Substitutions in a minibinder directed at an NYN domain-containing protein

The target was an NYN domain-containing protein from unclassified Elusimicrobiota, possibly a single domain of it, with the sequence: MKRFSTKPTVYLIDGSNFSLRFWERASGESADELERAFLGWLGELARTATLRPSCFRVVFDGPYRKPFATGSAITVYYSDNEPADEMLVERGYFMEREGIRAIIVTSDNGLRDRASAEGVKTMTCETFRALADAELRKESR

Its site combined helix, strand and loop, with aromatic side chains set among charged ones. The starting design was a 67-residue minibinder: QTAKDRARLEKRLVLFLRIAERRGIELSEEFREIYALVVENPDATVTDEDMSKAMRLIDESWAAPAQ

Predicted starting complex, target first:
Amino acid sequence: MKRFSTKPTVYLIDGSNFSLRFWERASGESADELERAFLGWLGELARTATLRPSCFRVVFDGPYRKPFATGSAITVYYSDNEPADEMLVERGYFMEREGIRAIIVTSDNGLRDRASAEGVKTMTCETFRALADAELRKESR
Amino acid sequence: QTAKDRARLEKRLVLFLRIAERRGIELSEEFREIYALVVENPDATVTDEDMSKAMRLIDESWAAPAQ
Repeated sequence: MKRFSTKPTVYLIDGSNFSLRFWERASGESADELERAFLGWLGELARTATLRPSCFRVVFDGPYRKPFATGSAITVYYSDNEPADEMLVERGYFMEREGIRAIIVTSDNGLRDRASAEGVKTMTCETFRALADAELRKESR
Repeated sequence: QTAKDRARLEKRLVLFLRIAERRGIELSEEFREIYALVVENPDATVTDEDMSKAMRLIDESWAAPAQ
């Protein structure tokens, strides 16, 4: 069973891609409500012992809007008219170049292929969620 | 690889400037200096430290509310 690394890591999250998958487990709420639920859940994960050394940069599609309140480990970006995949891949590329461990979290196969071609690590939303759920179960004890 | 990385960085700086104009983000003097160094001066030497600074400034500015 795969586990989160204990190394400090920047998780570059394709927020719209992830939140749509998370939405299938929600009660059918609006996009804003789903984003809030996702960010709240991510905040819980960020406070676990394993993920405390790490941070999360979440990109949502669409125009800039006031982000929901998050902890200091989570930064939210809106892609506006820029492709979110370009934002994620270029950040990952320069982080790896600087020796900063970065992982792009997305289930978009095109984005994963592009990131891999640039030497940037990826993880599917499904894998990230499964590891996160396991981590959160440990912390609830 | 440095020349390729510089071209990628130039692209990011130009794109971010356009986004900042659309959103009304105030750009710091430090950003404007790095923009001039990288984008407006093709013969200038751009160090790894300059590239790191540029990416940090983009990240900080993009997430921040309008100044």

Nothing was tested at the bench; all structures and effects on binding were computed.

In the starting model, binder helix 1 presented arginines to the target's acidic residues, pairing R8 with E90 and E118, R12 with E82, and R22 and R23 with D80. Conversely, binder D5 and D48 paired with target R97, and binder D59 with target R57 and R91. On helix 3, binder M55 and W62 rested against target F94 and Y77, respectively. Each mutant was built on and compared with the baseline, the best design up to that point, and its substitutions were retained only if it became the new baseline.

Changing T to I at position 2 decreased predicted affinity. Binder T2, in the N-terminal loop, had only grazed target R97, and the mutant could not be placed reliably on the target. So marginal a contact did not explain the loss.

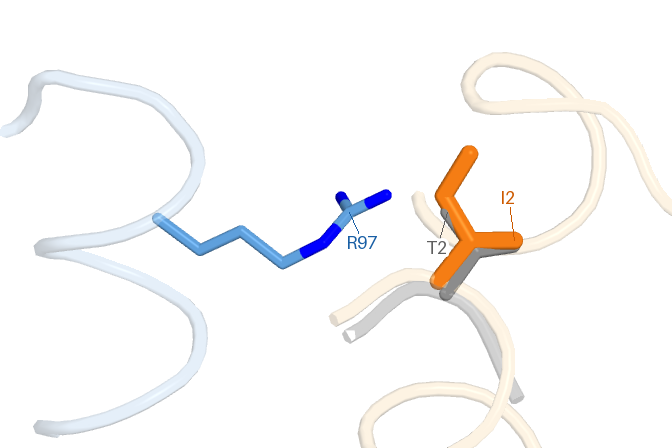
T to I at position 2 is shown near target R97, with the old side chain gray, the new one orange and target residues blue. Only one of the repeated predictions is pictured each time, with dashes for its possible hydrogen bonds; the text goes by what most predictions agree on, which may be fewer bonds.

A mutant combining D to F at position 5 with M to R at position 55 scored below the baseline. Binder D5 had formed a hydrogen bond with target Y93 and a salt bridge with R97, neither of which phenylalanine can supply. Arginine introduced a charge where binder M55 had met target F94. Either change might have been responsible, and the binding arrangement was uncertain.

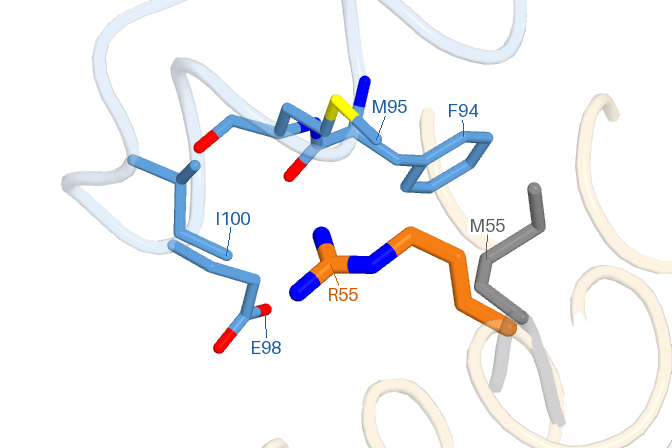
M to R at position 55 is overlaid on the earlier pose, near target F94, M95 and E98.

With D to A at position 59 and W to L at position 62, the design came out behind in the prediction. Alanine removed the carboxylate that had bridged target R57 and R91. Leucine replaced an indole that had touched target Y77 and M87 and donated a hydrogen bond to the Y78 backbone. No dependable complex emerged, and this mutant alone could not separate the two effects.

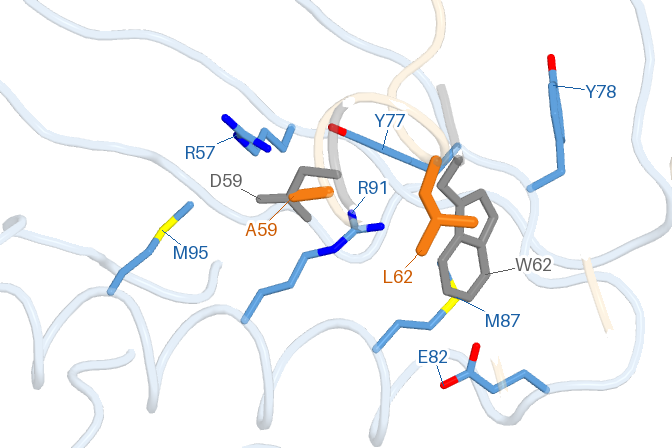
D to A at position 59 and W to L at position 62 are overlaid on the earlier pose, with target R57, Y77, M87 and R91.

The substitution R to N at position 8 was expected to reduce affinity. Binder R8 had paired with target E90 and E118 while lying against Y93 and F94. The mutant's placement was unresolved, but a short, neutral asparagine probably could serve neither purpose.

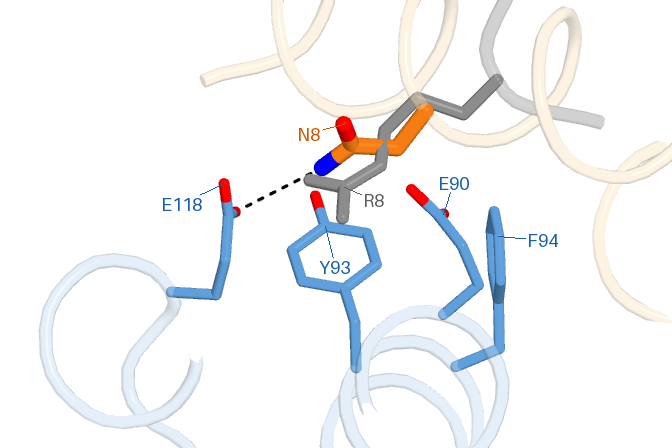
R to N at position 8 is shown with target E90, Y93, F94 and E118.

Together, I to H at position 19 and M to W at position 55 left predicted affinity about the same. Binder I19 had brushed target E82, whereas histidine hydrogen-bonded to target D80; tryptophan kept the contact with target F94. Elsewhere, binder K4, K11 and R12 gained salt bridges, while binder R8, R23 and W62 lost their respective contacts with target F94, the Y78 backbone and M87. Gains and losses may have cancelled, and the starting design remained the baseline.

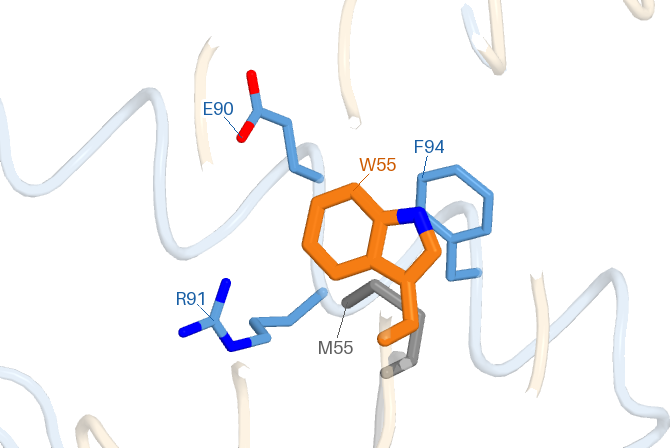
M to W at position 55 is shown with target E90, R91 and F94.

Predicted affinity increased with Q to M at position 1, and this mutant became the baseline. Glutamine had made no steady contact, and methionine only skimmed target R97. On helix 3, however, binder M51 now settled against target F94 and R97, while binder S52 lost its hydrogen bond to target E98. The benefit may therefore have been indirect.

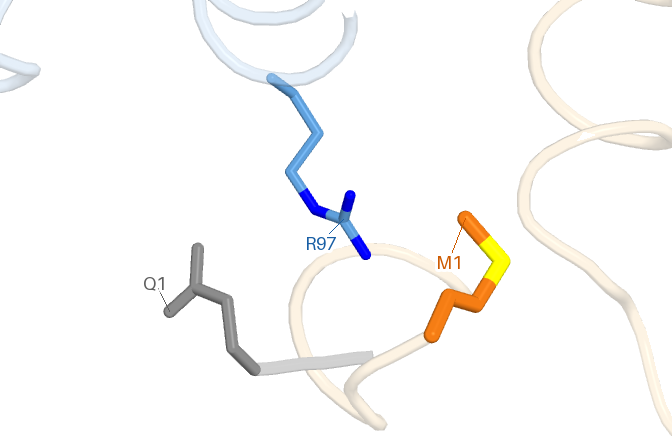
Q to M at position 1 is shown near target R97, with the old binder overlaid on the new pose.

The pairing of I to N at position 19 with W to L at position 62 scored above the baseline, and both substitutions were carried forward. Binder I19, which by then lay against target E82, gave way to an asparagine lightly touching target D80. A polar amide may have suited these acidic surroundings better. Leucine retained contact with target Y77 but not with M87 or the Y78 backbone. Neither substitution could be credited alone, although the indole was evidently dispensable in this setting.

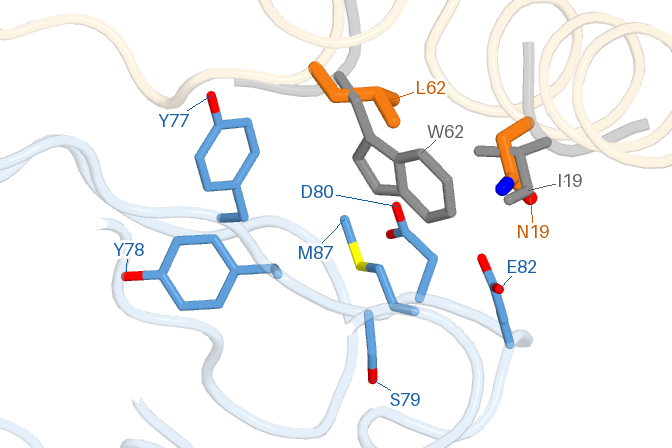
I to N at position 19 and W to L at position 62 are shown with target Y77, D80, E82 and M87.

Combining R to I at position 12 with D to A at position 59 sharply decreased predicted affinity. Binder R12 had formed a salt bridge with target E82 and leaned on E90, while binder D59 had engaged target R57 and R91. The mutant had no well-defined position on the target, plausibly because both contacting helices had lost a charged anchor.

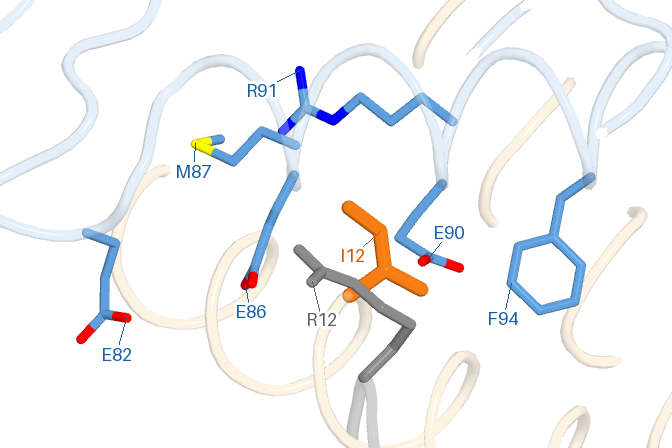
R to I at position 12 is shown among target E82, E86, E90 and R91.

The mutant carrying D to W at position 5 and S to R at position 52 came out far behind in the prediction. Tryptophan lay across target Y93, F94 and R97, but lacked the aspartate's hydrogen bond and salt bridge. Binder S52 had regained its hydrogen bond to target E98 in this baseline; arginine merely rested against that residue. Binder R23 also lost its salt bridge to target D80. Added bulk apparently did not compensate for the lost polar pairings.

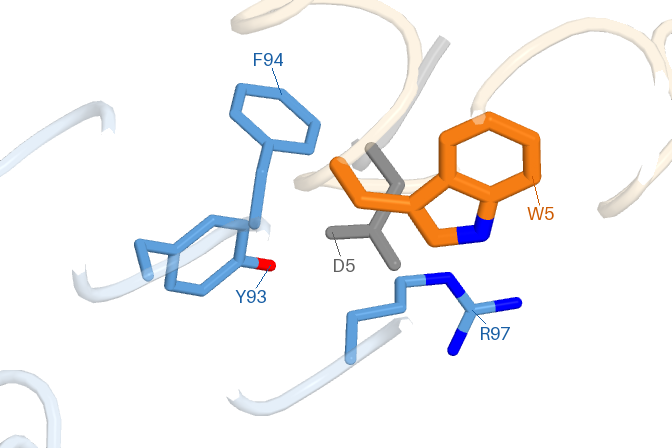
D to W at position 5 is shown with target Y93, F94 and R97.

On its own, R to F at position 12 was expected to reduce affinity greatly. The ring contacted target E90 and R91 but could not replace the salt bridge to E82. Binder R23 lost its pairing with target D80, and binder S52 and M55 lost packing against target E98 and R91, respectively. This acidic patch seemed to favor a positive charge over a hydrophobic surface.

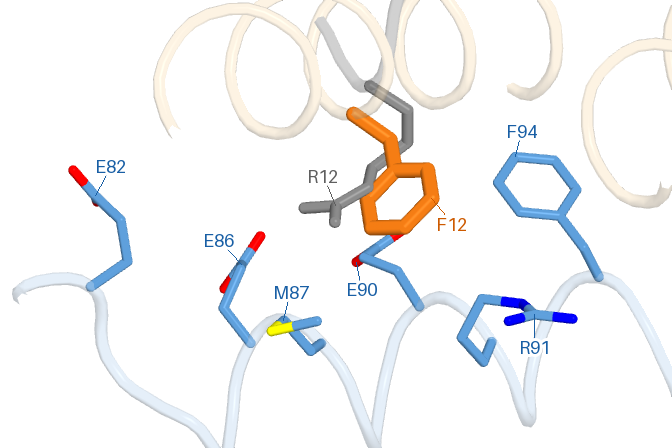
R to F at position 12 is shown among target E82, E86, E90 and R91.

A mutant with R to Y at position 22 scored about level with the baseline and was not retained. Binder R22, by then hydrogen-bonded to target N81, was replaced by a ring resting on the same residue, and binder L15 lost contact with target E82. The charge at position 22 thus appeared to matter little.

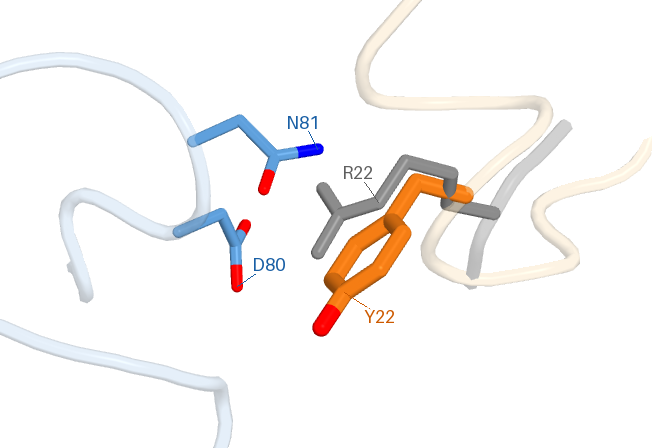
R to Y at position 22 is shown beside target D80 and N81.

Predicted affinity decreased steeply when D to A at position 59 was made alone. The aspartate's salt bridges to target R57 and R91 gave way to glancing contacts with Y77 and R91. Binder L15 and M55 also lost contact with target E82 and R91, respectively. This isolated the cost of losing D59 and suggested that it had contributed to the earlier double mutants' losses involving this position.

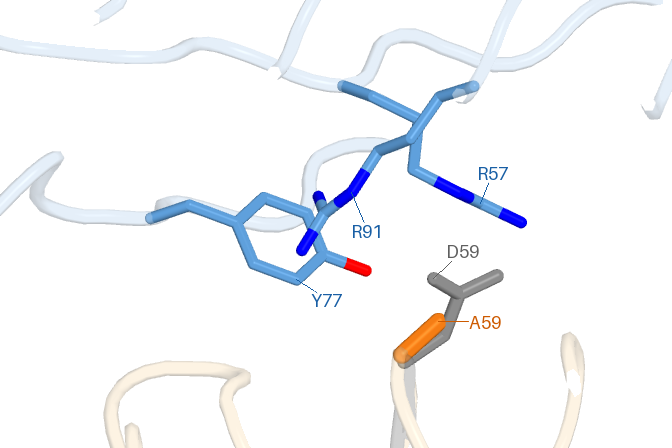
D to A at position 59 is shown with target R57, Y77 and R91.

Introducing R to T at position 12 and R to L at position 23 gave a mutant that scored far below the baseline. Binder R12 had paired with target E82, and binder R23 had lain against target Y64, hydrogen-bonded to the Y78 backbone and paired with D80. No reliable arrangement was found. Removing positive charge opposite acidic residues was a likely cause, although the share due to position 23 was unknown.

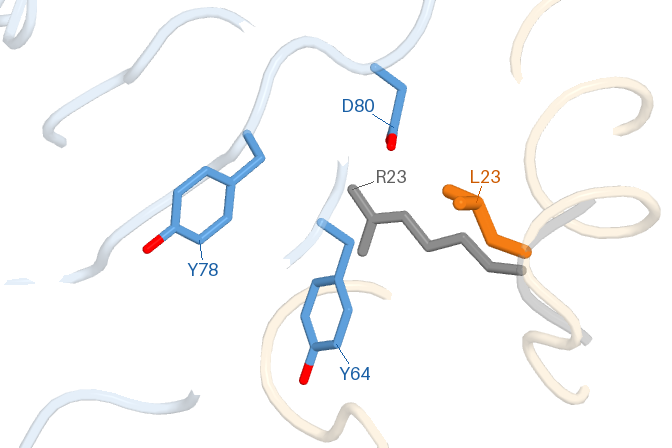
R to L at position 23 is overlaid on the earlier pose, with target Y64, Y78 and D80.

Predicted affinity was essentially unchanged by A to Q at position 66 and Q to E at position 67, so the baseline stood. Where binder A66 had grazed target T70, glutamine hydrogen-bonded to T70 and the I74 backbone. Binder Q67 had touched target P67, whereas glutamate found no steady partner. The changes may have offset each other, or the tail may have contributed little.

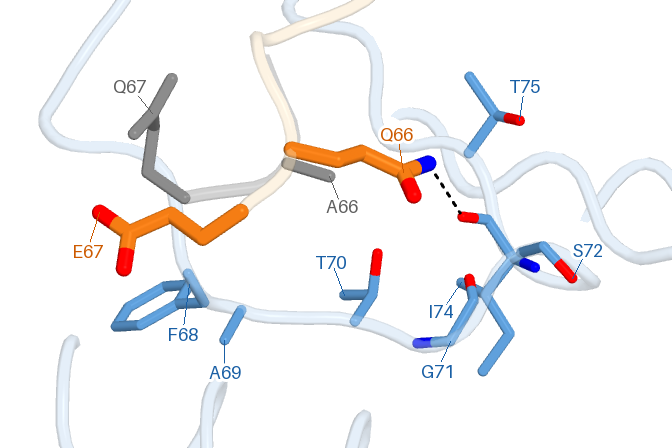
A to Q at position 66 and Q to E at position 67 are shown near target F68, T70 and I74.

The combination of R to W at position 22 and D to M at position 59 was expected to reduce affinity substantially. Binder R22 had hydrogen-bonded to target N81, and binder D59 had bridged target R57 and R91; the new contacts could not be assigned with confidence. Because position 22 had tolerated tyrosine, the missing carboxylate was the likelier cause, though tryptophan was not tested alone.

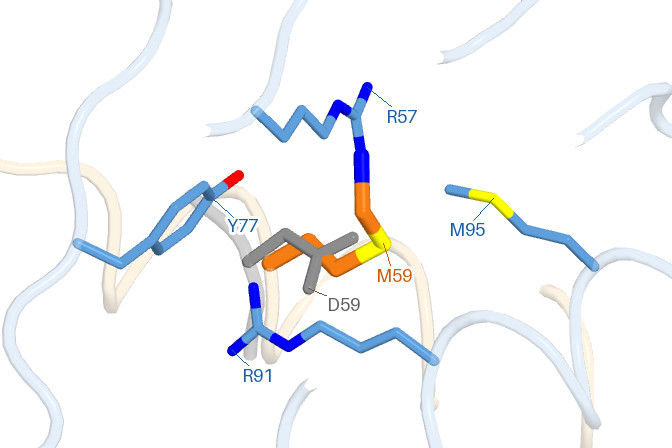
D to M at position 59 is shown with target R57, Y77, R91 and M95.

With L to I at position 15 and D to A at position 59, the mutant scored below the baseline. Isoleucine rested on target E82 as leucine had. Alanine again only brushed target Y77 and R91, and binder M55 lost contact with R91. The absent salt bridges probably accounted for the decline, but the contacts did not clearly show why it was milder than with alanine alone.

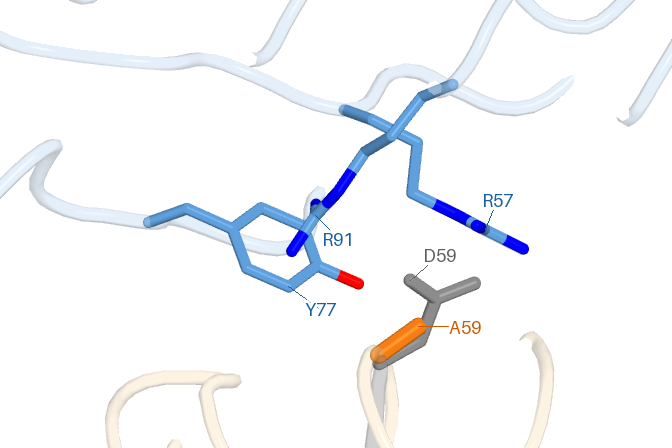
D to A at position 59 in this double mutant is shown with target R57, Y77 and R91.

A mutant bearing M to R at position 51 and K to R at position 53 came out far behind in the prediction. Binder M51 had packed against target F94 and R97. Arginine kept the F94 contact but brought a like charge close to R97, which lost its salt bridge to binder D48; binder S52 also lost packing against target E98. Position 53 had no steady partner before or after, so repulsion at position 51 was the more plausible explanation.

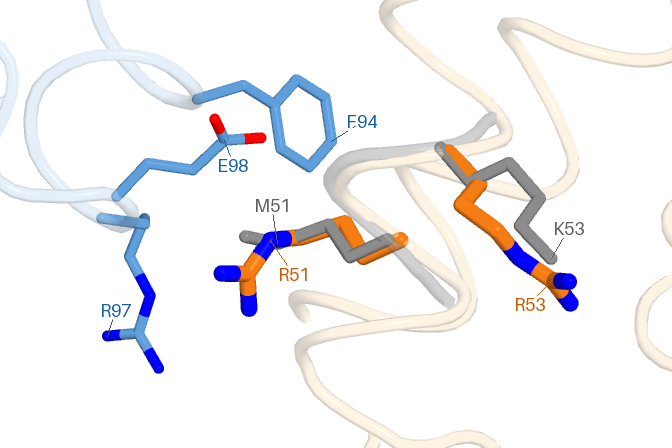
M to R at position 51 and K to R at position 53 are shown with target F94, R97 and E98.

The substitution L to V at position 15 was expected to enhance affinity and was retained. Both side chains lay against target E82. The smaller valine may have fitted more comfortably beside this charged residue, but the contacts themselves did not explain the gain.

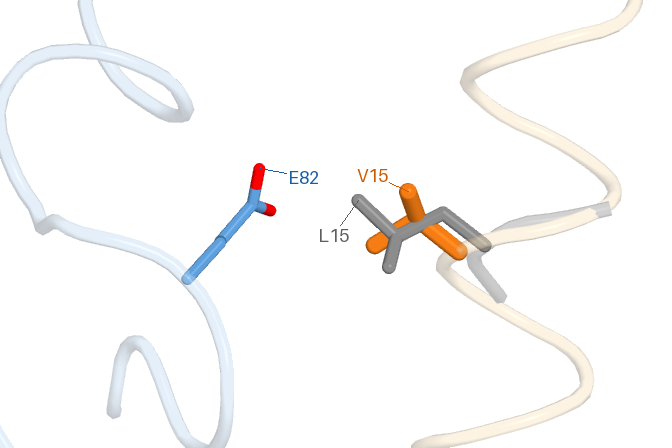
L to V at position 15 is shown beside target E82.

This mutant was the best overall and came out far ahead of the starting design in the prediction, with a confidently modelled interface. It carried Q to M at position 1, L to V at position 15, I to N at position 19 and W to L at position 62, giving the sequence: MTAKDRARLEKRLVVFLRNAERRGIELSEEFREIYALVVENPDATVTDEDMSKAMRLIDESLAAPAQ

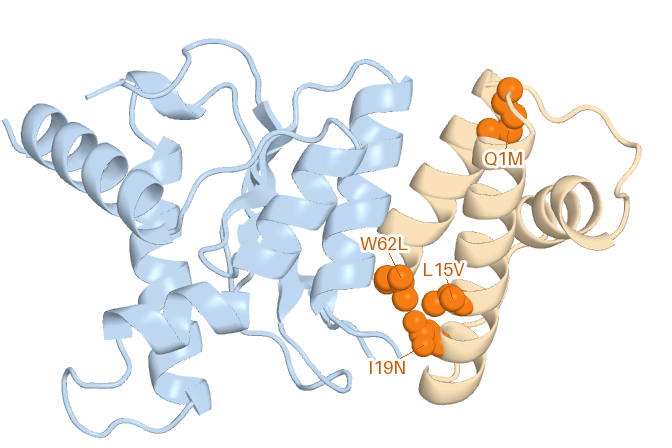
The final complex is shown with the target pale blue, the binder pale orange and side chains that differ from the start as orange spheres.

Overall, the predictions favored a binder that matched the target's charges. Single substitutions supported binder R8 opposite target E90 and E118, binder R12 opposite target E82, and binder D59 opposite target R57 and R91. Evidence for binder D5 at target Y93 and R97, and for binder R23 at target D80, came only from double mutants and modelled contacts. Around these anchors, the favored design placed hydrophobic M51 and M55 on target F94 and L62 on target Y77, with methionine at binder position 1, a compact valine at 15 and a polar asparagine at 19. Binder positions 22, 66 and 67 tolerated the changes tried. The predictions disfavored replacing the charged anchors with neutral side chains, even large ones offering more packing, and placing positive charge beside target R97.